The starting design is a 76-residue minibinder modelled against the AP complex subunit sigma from Oomycota. Its first and third helices rest on a largely hydrophobic patch of the target, while its third strand pairs with a target strand and leads into an acidic loop. Structures and effects alike are computed, not measured, with each effect reflecting how a prediction rates the interface.

Target sequence: MIESILLVSRQGKTRLAKWYLNASIKEKTRMIRDITSLVLSRPHKQCNFIEFKEKKIVYKRYASLYFIACISKDENELITLEAIHLFVEVLDRYFGNVCELDIIFNFHKVQAARSF

Starting design: MSREEIIEASLEFLRNFDAEELLKKFTEEDGILSLRANGSVVEYFEEPSESEEIILTNIKIAALLQYYIAILEAQQ

Folding the sequences together gives this model.
Amino acid sequence: MIESILLVSRQGKTRLAKWYLNASIKEKTRMIRDITSLVLSRPHKQCNFIEFKEKKIVYKRYASLYFIACISKDENELITLEAIHLFVEVLDRYFGNVCELDIIFNFHKVQAARSF
Amino acid sequence: MSREEIIEASLEFLRNFDAEELLKKFTEEDGILSLRANGSVVEYFEEPSESEEIILTNIKIAALLQYYIAILEAQQ
Repeated sequence: MIESILLVSRQGKTRLAKWYLNASIKEKTRMIRDITSLVLSRPHKQCNFIEFKEKKIVYKRYASLYFIACISKDENELITLEAIHLFVEVLDRYFGNVCELDIIFNFHKVQAARSF
Repeated sequence: MSREEIIEASLEFLRNFDAEELLKKFTEEDGILSLRANGSVVEYFEEPSESEEIILTNIKIAALLQYYIAILEAQQ
């Protein structure tokens, strides 16, 4: 089963968290921090699958964003990765490309530098 | 549904989705912006200084994710 989906920036800022489990805010915050740390510490060429405790983490980086699924041990990580690819393809086609999301999420910083 | 059909349905959903109307239904507790729907919570970790454009974009992505997962679950 998919237990959660996270959208996290390269800098470690959580942009979105969707939970399919009931958990306390403390537990959710701890899980986000631990999963984010694991994913962001991985070298560029590493496998998109991580075993973490009794769970599996499936992730894919697109531009400055990481799409992360936390799934149960009995869930298929290859099907999960394909689901992430399909989801990102929808976003890419809607926004014109994944770089548009990066621009939007950093708009204040970029806009201040370009406003002359 | 085929891969192509899922993509087209998802794009149609996003084109017709009113993120500004949905923003009015979000609740804010301790600096966390969240939406409760259908017995679940979509949590959006938002710093108070985030622009409305960023918030609306995250709402669109969250709504699509919920819609997309519902499609995948219905095919099982």

Binder Ile61, Leu64, Leu65 and Tyr68 form the hydrophobic centre, around target Phe87. Each mutant is compared with the parent sequence, meaning the best design so far, and its swaps carry forward only if it improves on that parent.

The first mutant pairs R3E with K60R, and the modelled interaction gets much weaker. In the parent, binder Arg3 on helix 1 forms a salt bridge with target Glu89, and Lys60 on helix 3 hydrogen-bonds to target Tyr94. Reversing the charge could repel Glu89, but the mutant cannot be placed reliably and neither swap can be singled out.

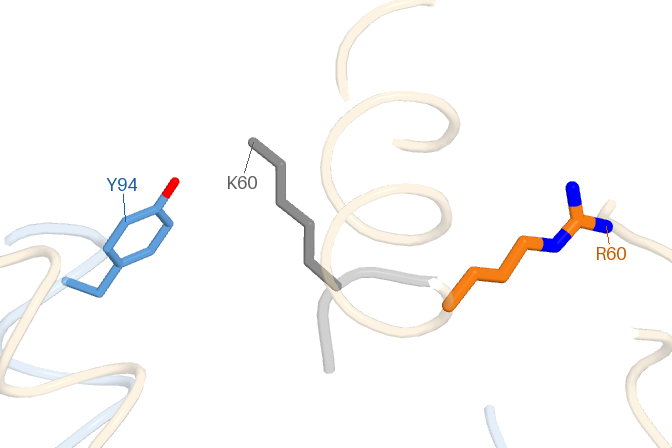
K60R laid onto the parent's pose beside target Tyr94, with the old side chain gray, the new one orange and the target's residues blue. Here and below, any dashes link polar atoms that lie close in one sampled model; the text goes by what most predictions agree on, which may be fewer bonds.

E43P with I61W is expected to reduce affinity sharply. Binder Glu43, in strand 3, hydrogen-bonds to target Trp19 and the Ala17 backbone and forms a salt bridge with target Lys28. Proline, lacking both a backbone NH and a charge, loses all of these. On helix 3, Trp61 reaches target Leu7, Leu65, Phe95 and Phe105 but leaves Phe87, so its bulk may also contribute.

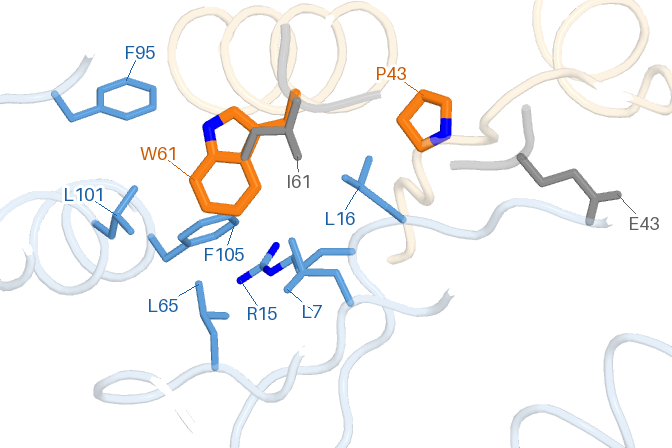
I61W and E43P, with target residues including Leu7, Arg15, Leu16, Phe95 and Phe105.

With L64K alone, the modelled interaction becomes far weaker. Binder Leu64 normally nestles against target Phe87, Val90 and Leu91. No dependable pose emerges for the mutant, plausibly because burying a charge among these nonpolar side chains is costly.

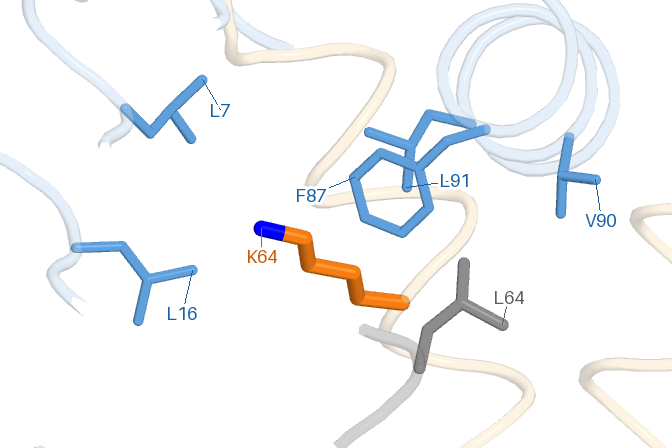
L64K overlaid on the parent's pose, among target Leu7, Leu16, Phe87, Val90 and Leu91.

Combining R3W and E43F is predicted to reduce affinity greatly. The two aromatic residues cannot make the parent's salt bridges to target Glu89 and Lys28. Either loss could matter, though the binder's placement is too uncertain to show new contacts.

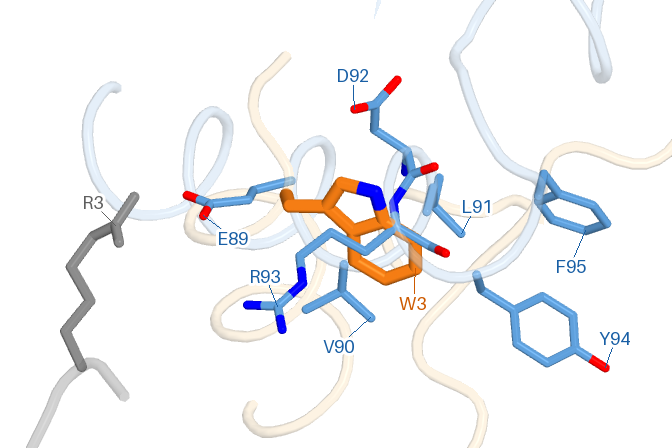
R3W on the parent's pose, beside the target stretch from Glu89 to Phe95.

The loop swaps F45N and E50W together weaken the modelled interaction. Binder Phe45 lies against target Ala17 and Ile32, whereas asparagine contacts target Lys13 and hydrogen-bonds to the Thr14 backbone. Binder Trp50 gives up glutamate's salt bridges to target Lys13 and Arg15 and finds no lasting partner. The new hydrogen bond apparently does not repay these losses.

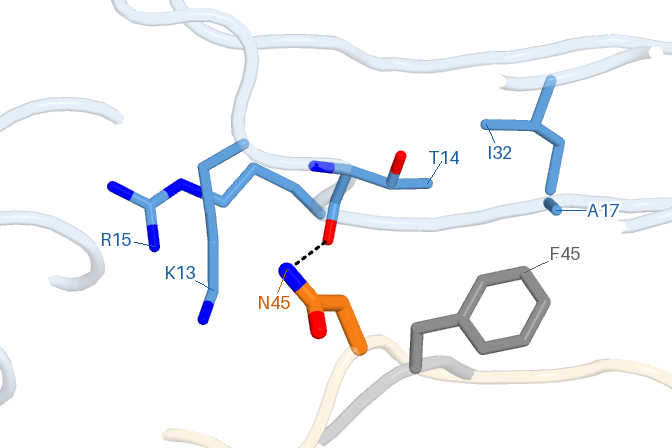
F45N with target Lys13, Thr14, Arg15, Ala17 and Ile32.

L64V is expected to reduce affinity. Valine keeps the contact with target Phe87 but no longer reaches Val90 or Leu91, and binder Lys60 loses its bond to target Tyr94. Taken with L64K, this suggests the site needs leucine's length as well as its nonpolar character.

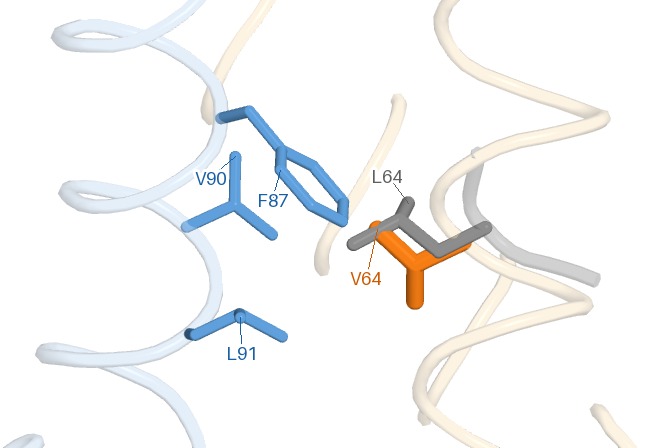
L64V with target Phe87, Val90 and Leu91.

L23K, in helix 2, makes the modelled interaction stronger and joins the parent sequence. Neither side chain has a stable contact with the target, so the effect is presumably indirect. Elsewhere, binder Ser40 and Val41 gain packing against target Tyr20 and Trp19, and binder Phe45 adds a backbone hydrogen bond with target Arg15, although some contacts with target Lys13 and Phe105 disappear.

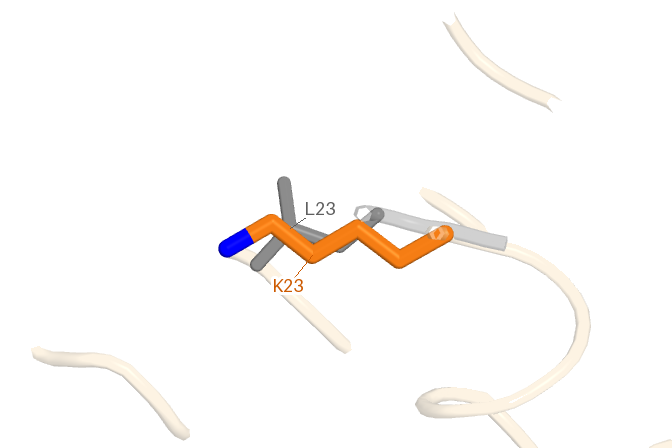
L23K, with no target residue near enough to draw.

Under E43Y, the modelled interaction gets much weaker. Tyrosine preserves the backbone pairing with target Ala17 and lies against Trp19 and Lys28, but loses glutamate's hydrogen bond and salt bridge to those two. Binder Ser40 also lets go of target Lys18 and Tyr20. This single swap suggests that packing cannot replace the carboxylate, in keeping with the earlier mutants carrying proline or phenylalanine here.

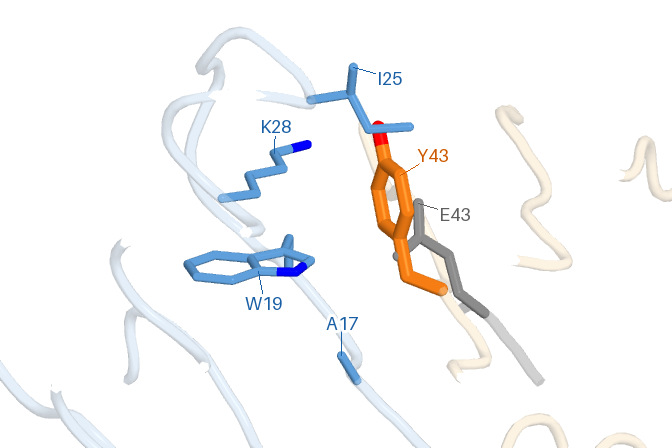
E43Y with target Ala17, Trp19, Ile25 and Lys28.

Reduced affinity is predicted for I61Y. In this parent, binder Ile61 touches target Leu91, Phe95, Ile104 and Phe105, and tyrosine touches the same residues, so the contacts do not explain the result. A large ring bearing a polar group may fit this hydrophobic pocket poorly.

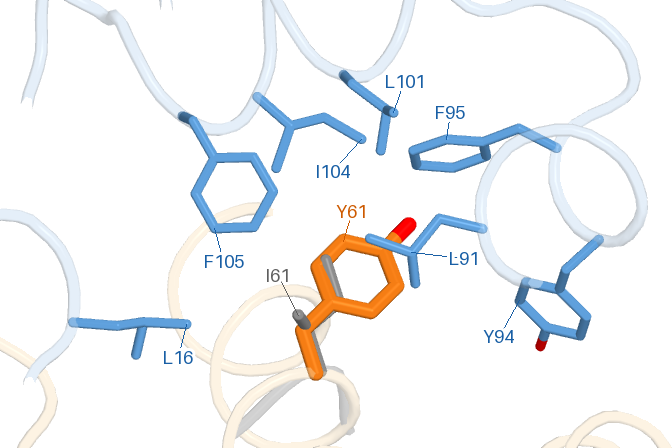
I61Y amid target residues including Leu91, Phe95, Ile104 and Phe105.

E46D shortens a loop side chain, and the modelled interaction weakens. Binder Glu46 only grazes target Arg15, and aspartate has no consistent contact. Neighbouring binder residues lose a backbone bond to Arg15 and packing against target Phe107, but whether this causes the decline is unclear.

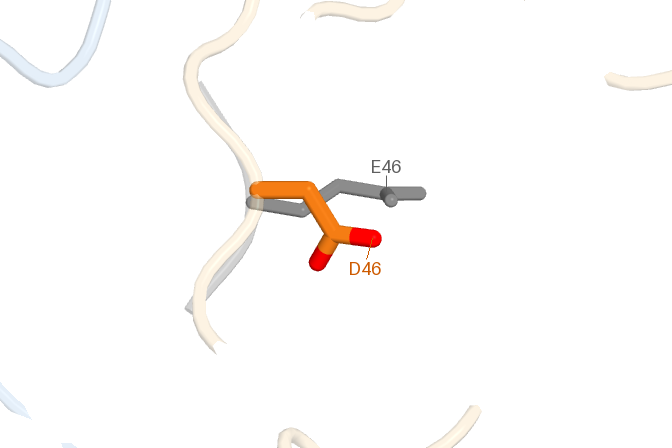
E46D, with no target residue within drawing range.

Together, I7S and N58L are expected to reduce affinity. Binder Ile7, on helix 1, covers target Leu86, Glu89, Val90 and Arg93, whereas serine only hydrogen-bonds to Arg93. On helix 3, Leu58 trades asparagine's bond to the target Ile104 backbone for packing against target Arg15 and Phe105. Lost hydrophobic coverage is a plausible cause, though the swaps are not tested apart.

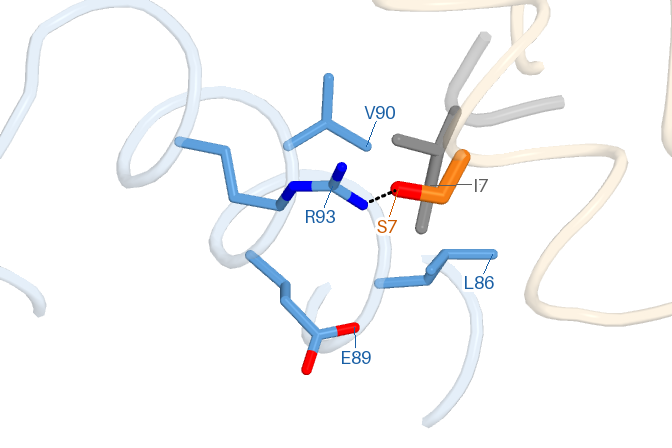
I7S with target Leu86, Glu89, Val90 and Arg93.

The mutant carrying Y44M and E50S has a weaker modelled interaction. Binder Tyr44, in strand 3, hydrogen-bonds to target Arg15 and rests on Arg15 and Leu16, which methionine merely brushes. Binder Ser50 loses glutamate's salt bridge to Arg15 and its contact with target Phe107. Both swaps thus appear to loosen the hold on the same arginine.

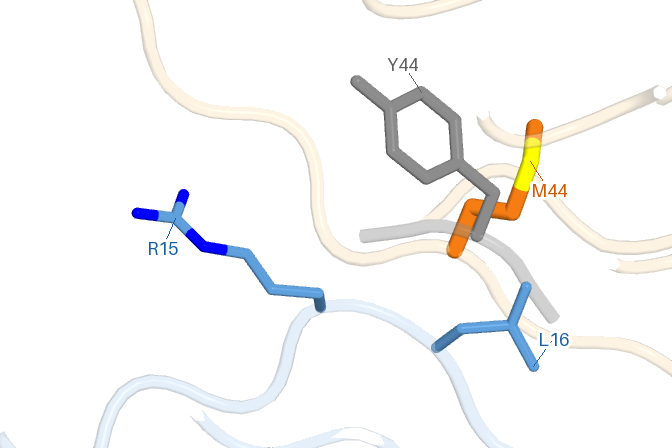
Y44M beside target Arg15 and Leu16.

E46P is expected to enhance affinity and is carried forward. Proline makes no steady contact itself, while binder Phe45 gains packing against target Leu16 and Ala17. Some contacts lost with E46D are lost here too, including Phe45's backbone bond to target Arg15, so those losses do not account for the opposite outcomes. Proline may instead hold the loop in a favorable shape.

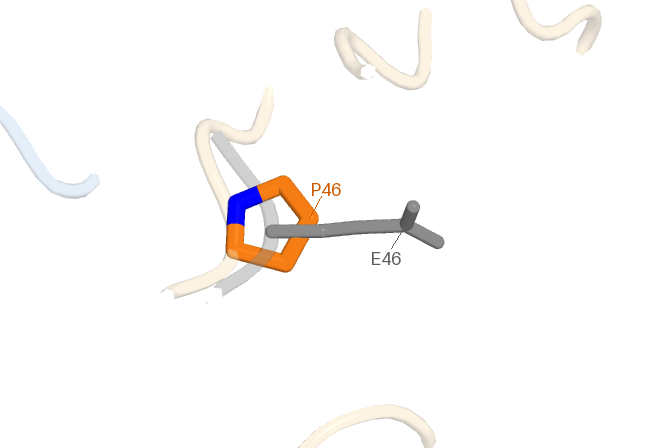
E46P, with no target residue close enough to show.

With T57N and I69M, both on helix 3, the modelled interaction gets stronger, and the pair enters the parent sequence. Binder position 57 shifts its contact from target Phe95 to Ile104. Binder Met69 keeps the contact with target Ile5 and exchanges Tyr20 for Lys18. Flexible methionine may fit well along that lysine's aliphatic stem, but either swap could supply the gain.

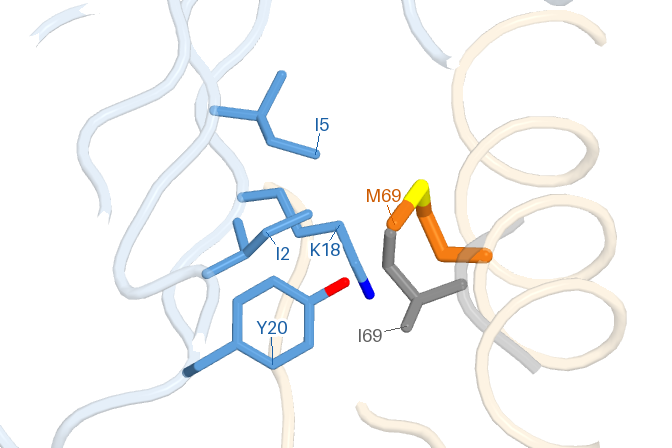
I69M with target Ile2, Ile5, Lys18 and Tyr20.

Y44R plus E53K is predicted to reduce affinity severely. In the parent, binder Tyr44 sits on target Leu16, while Glu53 on helix 3 has no persistent partner. The mutant yields no trustworthy pose. Both swaps make the binder more positive, which may be unfavorable near target Lys13 and Arg15.

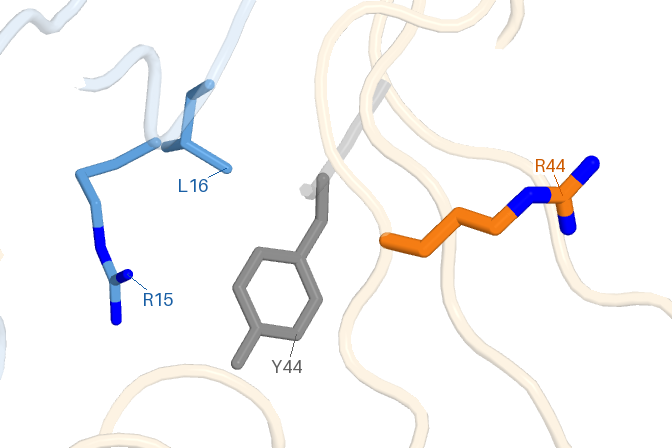
Y44R superimposed on the parent's pose, beside target Arg15 and Leu16.

When R3H accompanies E73L, the modelled interaction is weaker. Binder His3 stays on target Leu86 and hydrogen-bonds to Glu82, but lacks arginine's salt bridge to Glu89. On helix 3, Leu73 cannot keep glutamate's hydrogen bond to target Tyr20, and binder Met69 comes away from target Ile5 and Lys18. Losses at either site could be responsible.

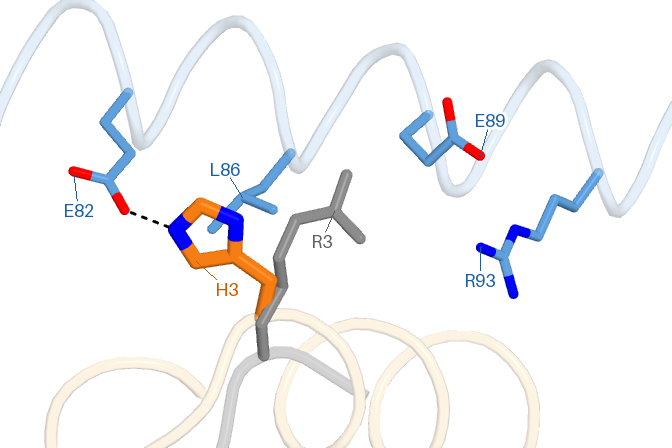
R3H with target Glu82, Leu86, Glu89 and Arg93.

S40A with Y68N is expected to reduce affinity. In strand 3, binder Ala40 still touches target Tyr20 but has no hydroxyl to bond with Lys18. Binder Tyr68 lies against target Leu86 and Phe87 and hydrogen-bonds to the Ala83 and Phe87 backbone, whereas the shorter asparagine scarcely reaches Phe87. Each swap removes polar contacts, and their shares cannot be separated.

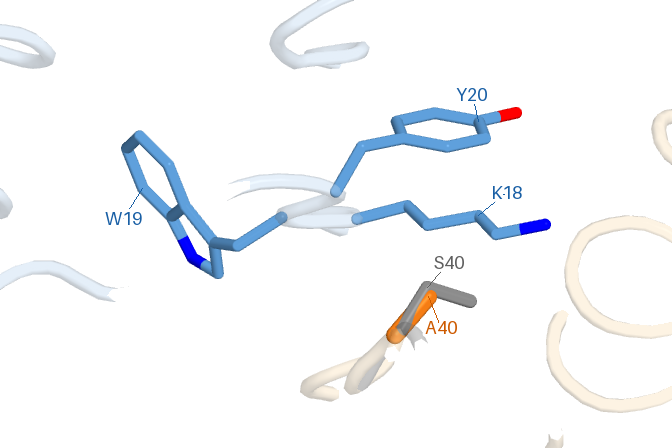
S40A with target Lys18, Trp19 and Tyr20.

Y44D leaves the modelled interaction far weaker. Aspartate abandons tyrosine's packing against target Leu16 and only skims Ala17 and Trp19. The pose shifts, with binder Ser40 losing target Lys18 and Tyr20, and binder Val41 its backbone pairing with target Trp19. Alongside the methionine and arginine mutants, this suggests that the aromatic ring helps seat the strand.

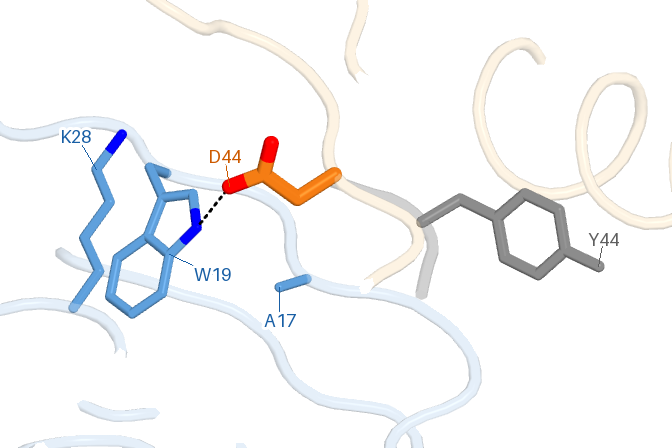
Y44D, with the old binder laid onto the new pose near target Ala17, Trp19 and Lys28.

The best design of the series carries L23K, E46P, T57N and I69M. Its interface is confidently predicted, and its modelled interaction is far stronger than that of the start.

Final design: MSREEIIEASLEFLRNFDAEELKKKFTEEDGILSLRANGSVVEYFPEPSESEEIILNNIKIAALLQYYMAILEAQQ

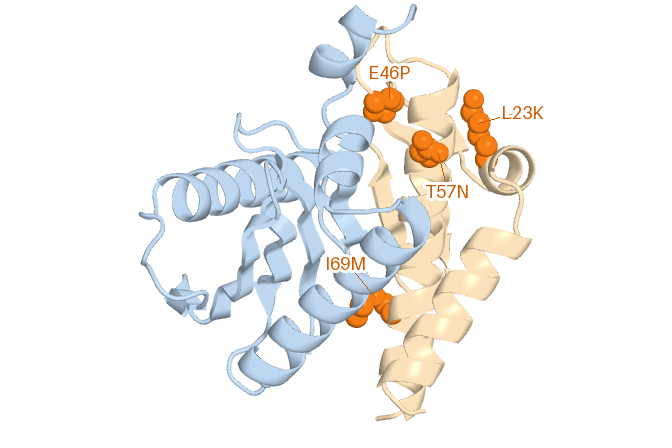
The whole final complex, with the target pale blue, the binder pale orange and side chains that differ from the start as orange spheres.

Against this target, the predictions favor well-fitted aliphatic side chains on the patch around target Leu86, Phe87, Val90, Leu91 and Phe95. Binder Ile7, Ile61 and Leu64 supply them, with Tyr68 adding a ring and hydrogen bonds. A charged or shorter residue at binder position 64, or a bulky aromatic at 61, is disfavored.

Along the paired strands, they favor binder Glu43 facing target Trp19 and Lys28, and binder Tyr44 over target Leu16. Single swaps to tyrosine at 43 or aspartate at 44 carry large predicted costs. Evidence from paired swaps, which is less direct, supports keeping binder Arg3 opposite target Glu89, hydrogen-bonding side chains at binder positions 40 and 73, and Phe45 and Glu50 in the loop, while avoiding extra positive charge near target Lys13 and Arg15. Around these anchors, the predictions favor binder Asn57 and Met69 as a pair, along with Lys23 and Pro46, which seem to help without steadily touching the target.